# Nanobody variants against a Pseudonocardiaceae alkylhydroperoxidase family enzyme

The target is an alkylhydroperoxidase family enzyme from Pseudonocardiaceae.

Target sequence: MSDNAERLPLIDPASAPEEVRSAFAKLPGVNLFRAMASATTLYPPFVDYLAELFQDMELDARTARLAVLLVGKLSDCHYVWRQNVVTAKSVGVTDEQIAATARGDLTARCFSPEQRAVLAFTEDCVINVEVADPIYDAAARELSARAIAELLYVVGTYMLICRFARSGRVPLDEKPGPSPYAS

Starting nanobody, numbered sequentially along the chain: QWQLVESGGGLVQAGGSLRLSCTASGFSIRYFIMGWYRQTAGNEREWVAFIYSKREKLYADSVKGRFTISRDNAKNTVYLQMNSLKPEDTAVYYCAAAHLFSGIEEEYFDYWGQGTPVTVSS

Computed backbone of the complex, before any changes:
């Protein structure tokens, strides 16, 4: 549980403005979403977008979750990292792959060629915004144009979330974040 | 008010098949990780299968290749097709739901059905 002072209010779903009330039924009432709901006209369509983000992508779910973890690492966003280790494991990302991502070993042998290309793409996208030609071309050898567009949506969405969590000083939820190393 | 209601349990001979259904009311399953757990007498409840999306499914090693989880968002229903049943599959089967962006540890499943018993006789 975080004791840090908040910047954004954590909207109570029970007393939320009418504009966001139904959106609270769609996603969990975790601190991140309660903070995001202050933007009453943006939160409901964002909830619907976020619910679709992973539903039927060509981009492999394990590969997408590795990209999310890397965004969290590069953003130094403990909120995103903590939550997304759990979801990565649930879709089959291994403990070895999570550990390699955490230490920045993005070419580790535990990654497939597609996963290594996506991690390099993600890193360059996060740091430099415009992915350099050799890195883009390596990803294009593994991924269709559709999958690359999906990857950009995933990376951009989690950069938004990390900025929100970090700049909003959103406290960690009281329920411990799931971890592959919790026992 | 929310509810998860399982059906389709019963007695079946080893090698047989059953299809479990779980229908949700009070919330839309499209925003949830849906799953099946099972519990035998005197043991901890164990996970069986989870479904995140149309394409993303996870199975316990003990049921891989024999069980298939699926969902029909329009009917607000999740299914567990159980084939090649073994006496070891005898348990009470529970449907459960966790929000999409929470997690799959048992503690993150906020919604649970009442359970449906399955008995596999040899």
């Amino acid at each position: 549980m975080s004791d840090n002072a908040e910047r954004l209010p954590l909207i109570d779903p029970a007393s939320a403005p009418e504009e966001v009330r139904s959106a609270f039924a769609k996603l969990p009432g975790v601190n991140l979403f309660r903070a995001m709901a202050s933007a009453t006209t943006l939160y409901p369509p964002f909830v619907d977008y976020l619910a679709e983000l992973f539903q039927d992508m060509e981009l492999d779910a394990r590969t997408a979750r590795l990209a999310v973890l890397l965004v969290g690492k590069l953003s130094d966003c403990h909120y995103v990292w903590r939550q997304n280790v759990v979801t990565a494991k649930s879709v089959g990302v291994t403990d070895e792959q999570i550990a390699a991502t955490a230490r920045g070993d993005l070419t580790a042998r535990c990654f497939s060629p597609e996963q290594r290309a996506v991690l390099a793409f993600t890193e360059d996208c996060v740091i430099n915004v415009e992915v350099a030609d050799p890195i883009y071309d390596a990803a294009a050898r593994e991924l269709s144009a559709r999958a690359i567009a999906e990857l950009l949506y995933v990376v951009g969405t989690y950069m938004l979330i990390c900025r929100f969590a970090r700049s909003g000083r959103v406290p960690l939820d009281e329920k411990p974040g799931p971890s592959p190393y919790a026992s | 008010q929310w509810q998860l209601v399982e059906s389709g349990g019963g007695l079946v001979q080893a090698g047989g098949s059953l299809r479990l259904s779980c229908t949700a009311s009070g919330f839309s399953i499209r925003y949830f990780i849906m799953g099946w757990y099972r519990q035998t007498a005197g043991n901890e409840r164990e996970w069986v299968a989870f479904i995140y999306s149309k394409r993303e499914k996870l199975y316990a090693d003990s049921v891989k290749g024999r069980f298939t989880i699926s969902r029909d968002n329009a009917k607000n229903t999740v299914y567990l097709q159980m084939n090649s049943l073994k006496p070891e599959d005898t348990a009470v089967y529970y449907c459960a739901a966790a929000h999409l962006f929470s997690g799959i540890e048992e503690e993150y499943f906020d919604y649970w059905g009442q359970g449906t018993p399955v008995t596999v006789s040899s």

All structures and effects on binding here are a prediction model's estimates, presumably reasonable but not measured.

## CDR3 and CDR2 contacts

If Leu100Asp is applied to the starting binder, the first reference, binding is predicted to go down. Leu100 in CDR3 rests against target Ala51, whereas the aspartate candidate cannot be placed reliably on the target. A likely reason is the cost of stripping water from a carboxylate at a nonpolar contact.

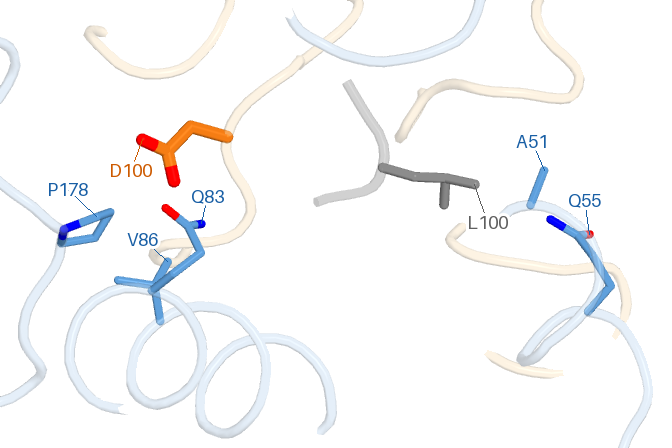
Leu100Asp laid onto the reference pose, with the old side chain gray, the new one orange and target residues, including Ala51 and Gln55, blue. Here and below, any dashes link polar atoms that lie close in one sampled model; a bond that most other predictions lack is treated as absent in the text.

The computed annotation for His99Glu is affinity-reducing. His99 in CDR3 lies along target Lys26, Leu27 and Pro28, and with glutamate no dependable complex emerges. An acid might seem suited to the nearby lysine, but this stretch appears to prefer a flat ring.

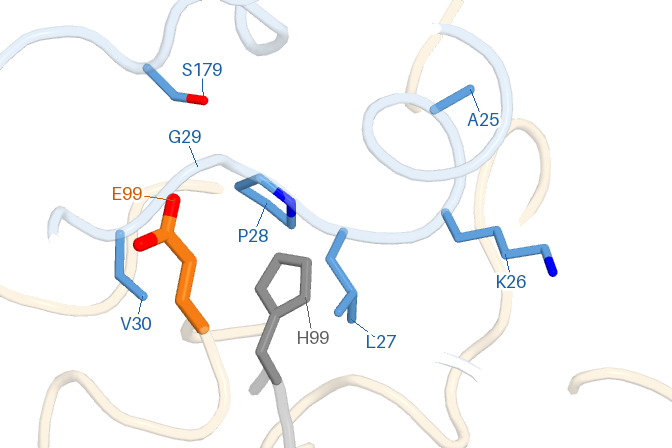
His99Glu beside target Lys26, Leu27 and Pro28.

Once Arg55Ile is introduced, the binder is expected to hold the target more loosely. Arg55 in CDR2 forms a salt bridge with target Asp56 and a hydrogen bond to the backbone of target Met57, despite the like charge of target Arg146 nearby. Isoleucine's side chain can make neither bond, which may explain why this candidate's placement is uncertain.

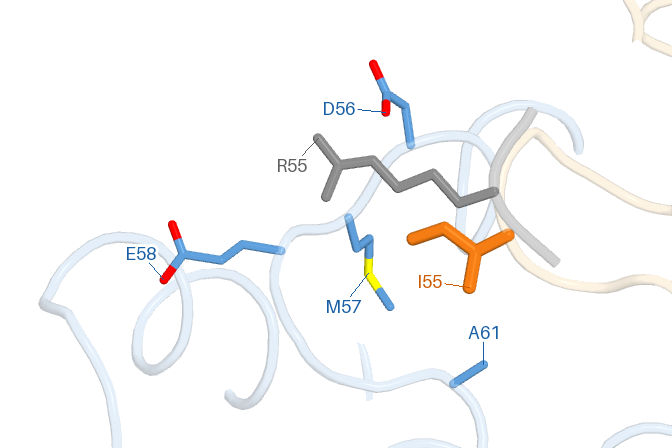
Arg55Ile with target Asp56, Met57, Glu58 and Ala61.

If Leu58Lys and Asp110Gly are applied together, predicted binding goes up, and this candidate becomes the reference. Leu58 in CDR2 leans on target Ser90, while lysine only grazes target Lys89 and Ser90. Asp110 in CDR3 has no steady partner, and glycine just brushes target Pro180.

Elsewhere, binder Glu56 gains a salt bridge with target Arg62, and binder Arg55 settles against target Asp56. The hydrogen bond from binder Tyr52 moves to the backbone of target Ser90. The benefit may therefore be indirect, and neither substitution can be credited alone.

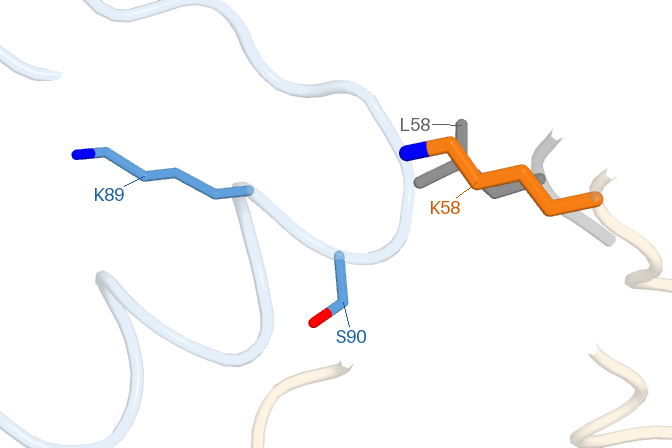
Leu58Lys next to target Lys89 and Ser90.

Arg55His is annotated as strongly affinity-reducing in the prediction. The reference arginine lies against target Asp56 and Met57, keeping its salt bridge and backbone hydrogen bond; histidine yields no trustworthy binding geometry. Being shorter and mostly neutral, it probably lacks the required reach and charge, as isoleucine does.

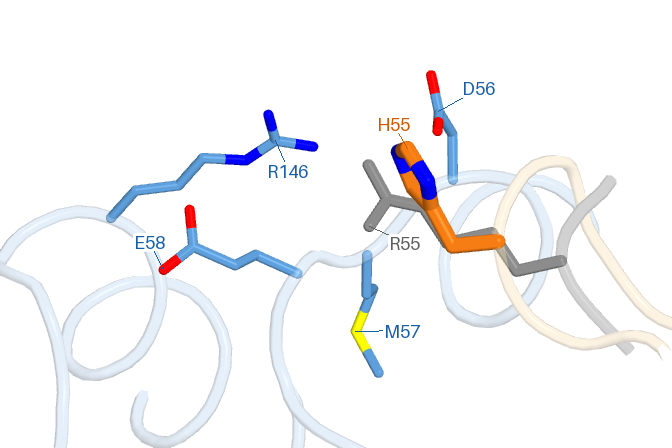
Arg55His among target Asp56, Met57, Glu58 and Arg146.

Once Tyr108Val is in place, the binder is predicted to bind far more loosely. Tyr108 in CDR3 contacts target Val86 and Gly177 and hydrogen-bonds to the backbone of target Pro176. The valine candidate has no well-defined pose, plausibly because a short, branched side chain cannot span these residues.

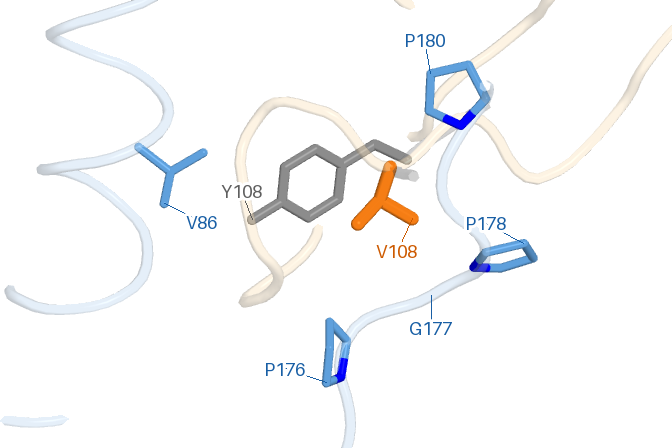
Tyr108Val near target Val86, Pro176 and Gly177.

If the binder receives Tyr52Ile, modelled binding rises sharply, and the substitution is carried into the reference. Tyr52 in CDR2 hydrogen-bonds to the backbone of target Ser90 and touches target Val91; isoleucine simply sits against that serine. A hydrogen bond from binder Arg71 to target Gln55 also disappears. A compact nonpolar side chain may fit this helix better, but the contacts alone do not explain so large a gain.

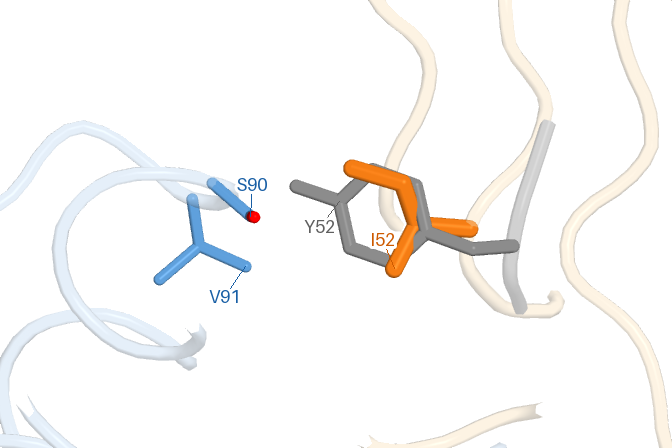
Tyr52Ile facing target Ser90 and Val91.

## CDR3 rings and the charged edge of CDR2

The predicted annotation for Phe101Pro with Tyr111Val is strongly affinity-reducing. Phe101 in CDR3 nestles among target Leu27, Leu50 and Phe54, and its backbone hydrogen-bonds to target Gln83. Binder Tyr111 has no consistent target contact. The candidate finds no convincing placement. Proline removes the aromatic ring and constrains the backbone, which could account for this, although Tyr111Val may also disturb the loop.

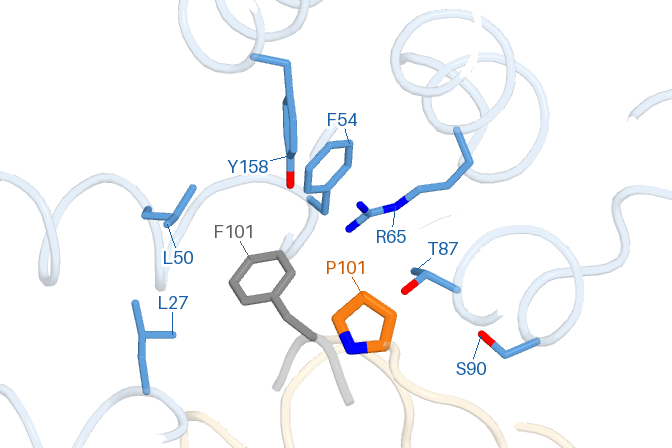
Phe101Pro with target Leu27, Leu50, Phe54 and Thr87.

Once Phe101Ile and Glu107Ile are combined, the binder is expected to grip the target much more loosely. In the reference, Phe101 occupies the same hydrophobic pocket, while Glu107 in CDR3 only skims target Pro180 and Tyr181. The new complex is too uncertain to assign contacts. Hydrophobicity without the ring's shape may be insufficient at position 101, but the two substitutions are not separated.

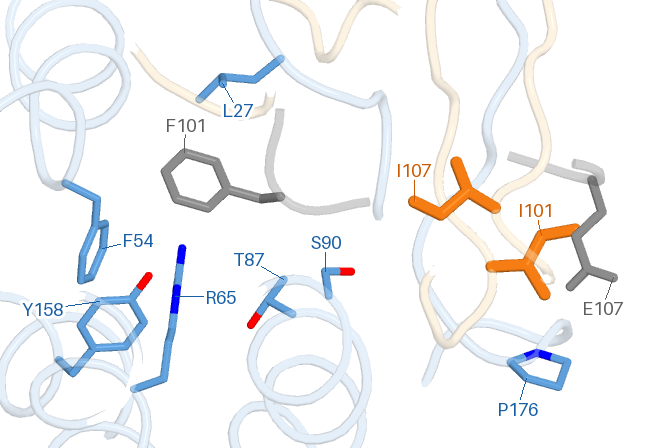
Phe101Ile and Glu107Ile laid onto the reference pose, with target Leu27, Phe54, Thr87 and Pro176.

If His99Tyr is applied, predicted binding stays about flat, and the reference keeps histidine. His99 touches target Leu27 and Pro28, whereas tyrosine touches target Pro28 and Pro178. Taken with the glutamate result, this suggests that either ring can supply the flat surface that suits proline.

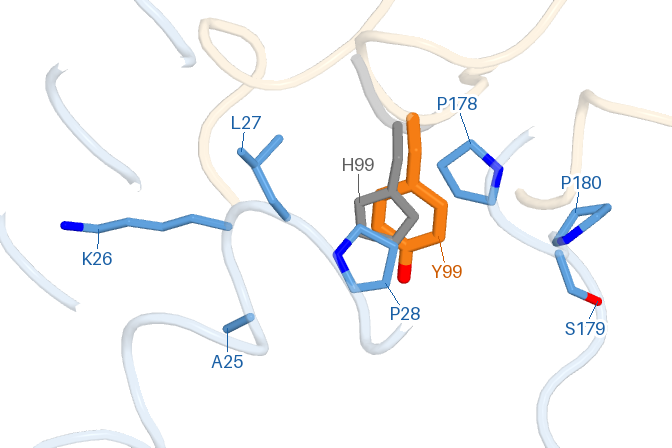
His99Tyr alongside target Leu27, Pro28 and Pro178.

For Glu56Tyr, the modelled effect is strongly affinity-reducing. Glu56 in CDR2 contacts target Ala61 and pairs with target Arg62. Tyrosine instead lies against target Val91 and hydrogen-bonds to its backbone. Binder His99 gains contact with target Pro178, and binder Tyr108 bonds to the backbone of target Pro176. These additions apparently cannot replace the salt bridge.

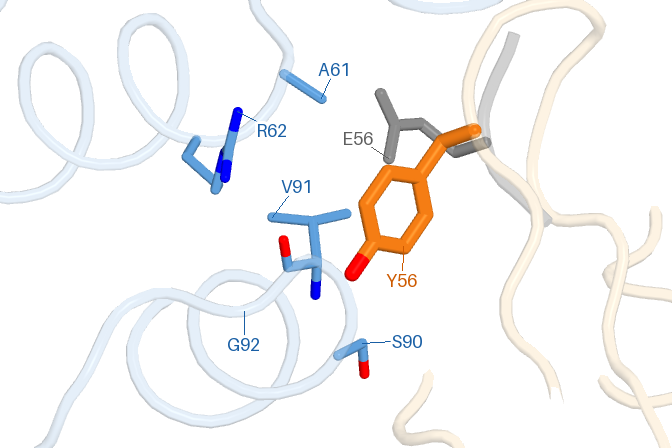
Glu56Tyr with target Ala61, Arg62 and Val91.

Once the binder carries Tyr108Asn, it is predicted to bind more loosely. In this reference Tyr108 rests on target Val86, while asparagine makes only glancing contact with target Pro178 and Pro180. As with valine, a smaller side chain seems unable to cover the same surface.

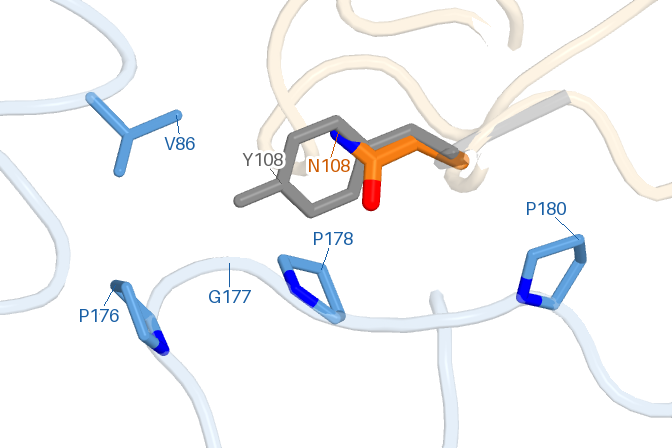
Tyr108Asn near target Val86, Pro178 and Pro180.

## CDR1 and the middle of CDR3

The computed annotation for Tyr31Phe with Tyr108Ile is strongly affinity-reducing. Tyr31 in CDR1 lies against target Lys26 and Ala51 and hydrogen-bonds to target Asp48, while binder Tyr108 meets target Val86. Without the hydroxyl at 31 and the ring at 108, no reliable pose is found. Either loss could contribute, though the earlier substitutions at 108 make that position a reasonable suspect.

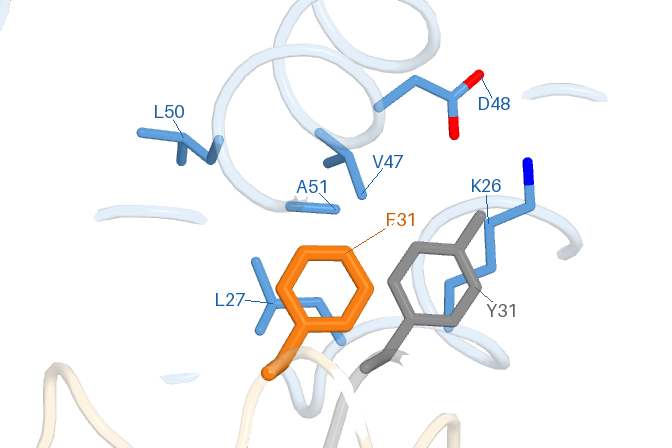
Tyr31Phe beside target Lys26, Asp48 and Ala51.

If Ile104Leu is applied, binding is expected to go up, and this candidate becomes the reference. Both isomers in CDR3 sit against target Ser90, so the contact changes lie elsewhere. Binder Leu100 gains target Leu27, binder Phe101 gains target Thr87, and binder Tyr108 hydrogen-bonds to the backbone of target Pro176. Moving the side-chain branch away from the backbone may let the loop seat better. The bond from binder Tyr31 to target Asp48 is lost, suggesting that it is dispensable here.

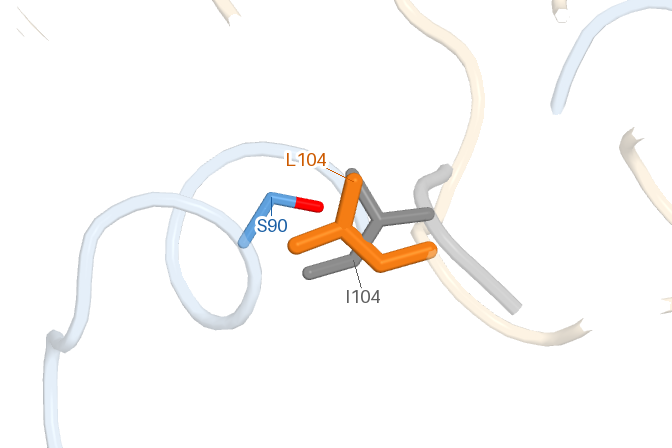
Ile104Leu against target Ser90.

Phe101Tyr is annotated as roughly affinity-neutral in the prediction, and the reference retains phenylalanine. Both rings contact target Leu27, Leu50 and Phe54. Tyrosine adds a hydrogen bond to the backbone of target Leu50 and bonds through its own backbone to target Gln83, but gives up target Thr87. Binder His99 gains target Tyr181, while binder Leu100 loses target Leu27. The gains and losses appear to cancel.

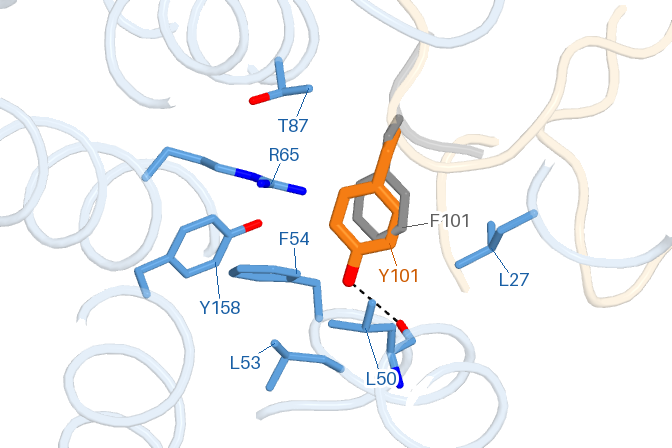
Phe101Tyr among target Leu27, Leu50, Phe54 and Thr87.

Once Arg30Lys and Gly103Tyr are introduced together, the binder is predicted to bind far more loosely. Arg30 in CDR1 forms a salt bridge with target Glu52, and Gly103 in CDR3 lightly touches target Val86 and Ser90. The candidate cannot be positioned with confidence. Tyrosine may crowd the target helix, or lysine may pair less well despite keeping the charge; the effects cannot be told apart.

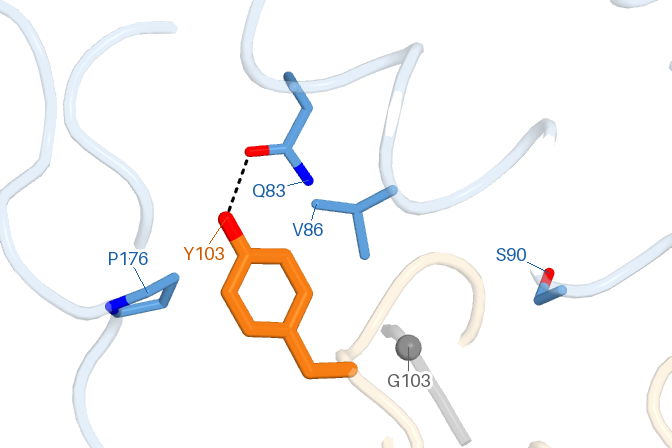
Gly103Tyr near target Gln83, Val86 and Ser90.

## The whole interface

The best candidate carries Tyr52Ile, Leu58Lys, Ile104Leu and Asp110Gly, and its predicted binding is far better than that of the start.

Final sequence: QWQLVESGGGLVQAGGSLRLSCTASGFSIRYFIMGWYRQTAGNEREWVAFIISKREKKYADSVKGRFTISRDNAKNTVYLQMNSLKPEDTAVYYCAAAHLFSGLEEEYFGYWGQGTPVTVSS

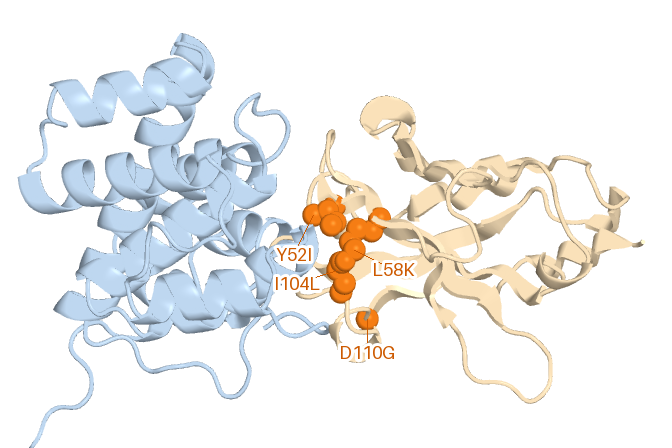
The final complex, with the target pale blue, the binder pale orange and side chains that differ from the start as orange spheres.

In CDR3, the predictions favor a largely nonpolar surface. This means phenylalanine or tyrosine at 101 for target Leu27, Leu50 and Phe54, leucine at 100 for target Leu27 and Ala51, and histidine or tyrosine at 99 for target Pro28. Tyrosine is preferred at 108, near target Pro176 and Gly177. Against target Ser90, the favored binder residues are aliphatic: leucine at 104 and, from CDR2, isoleucine at 52.

Around this core, the predictions favor complementary charges, with binder Arg55 facing target Asp56 and binder Glu56 facing target Arg62. The final model also pairs binder Lys54 with target Asp56 and binder Arg30 with target Glu52, though neither is tested alone. The changes to avoid are acids at binder positions 99 and 100, loss of charge at 55 or 56, and smaller side chains at 108. Removing the aromatic ring at 101 or adding bulk at 103 also looks unfavorable, on the weaker evidence of paired substitutions.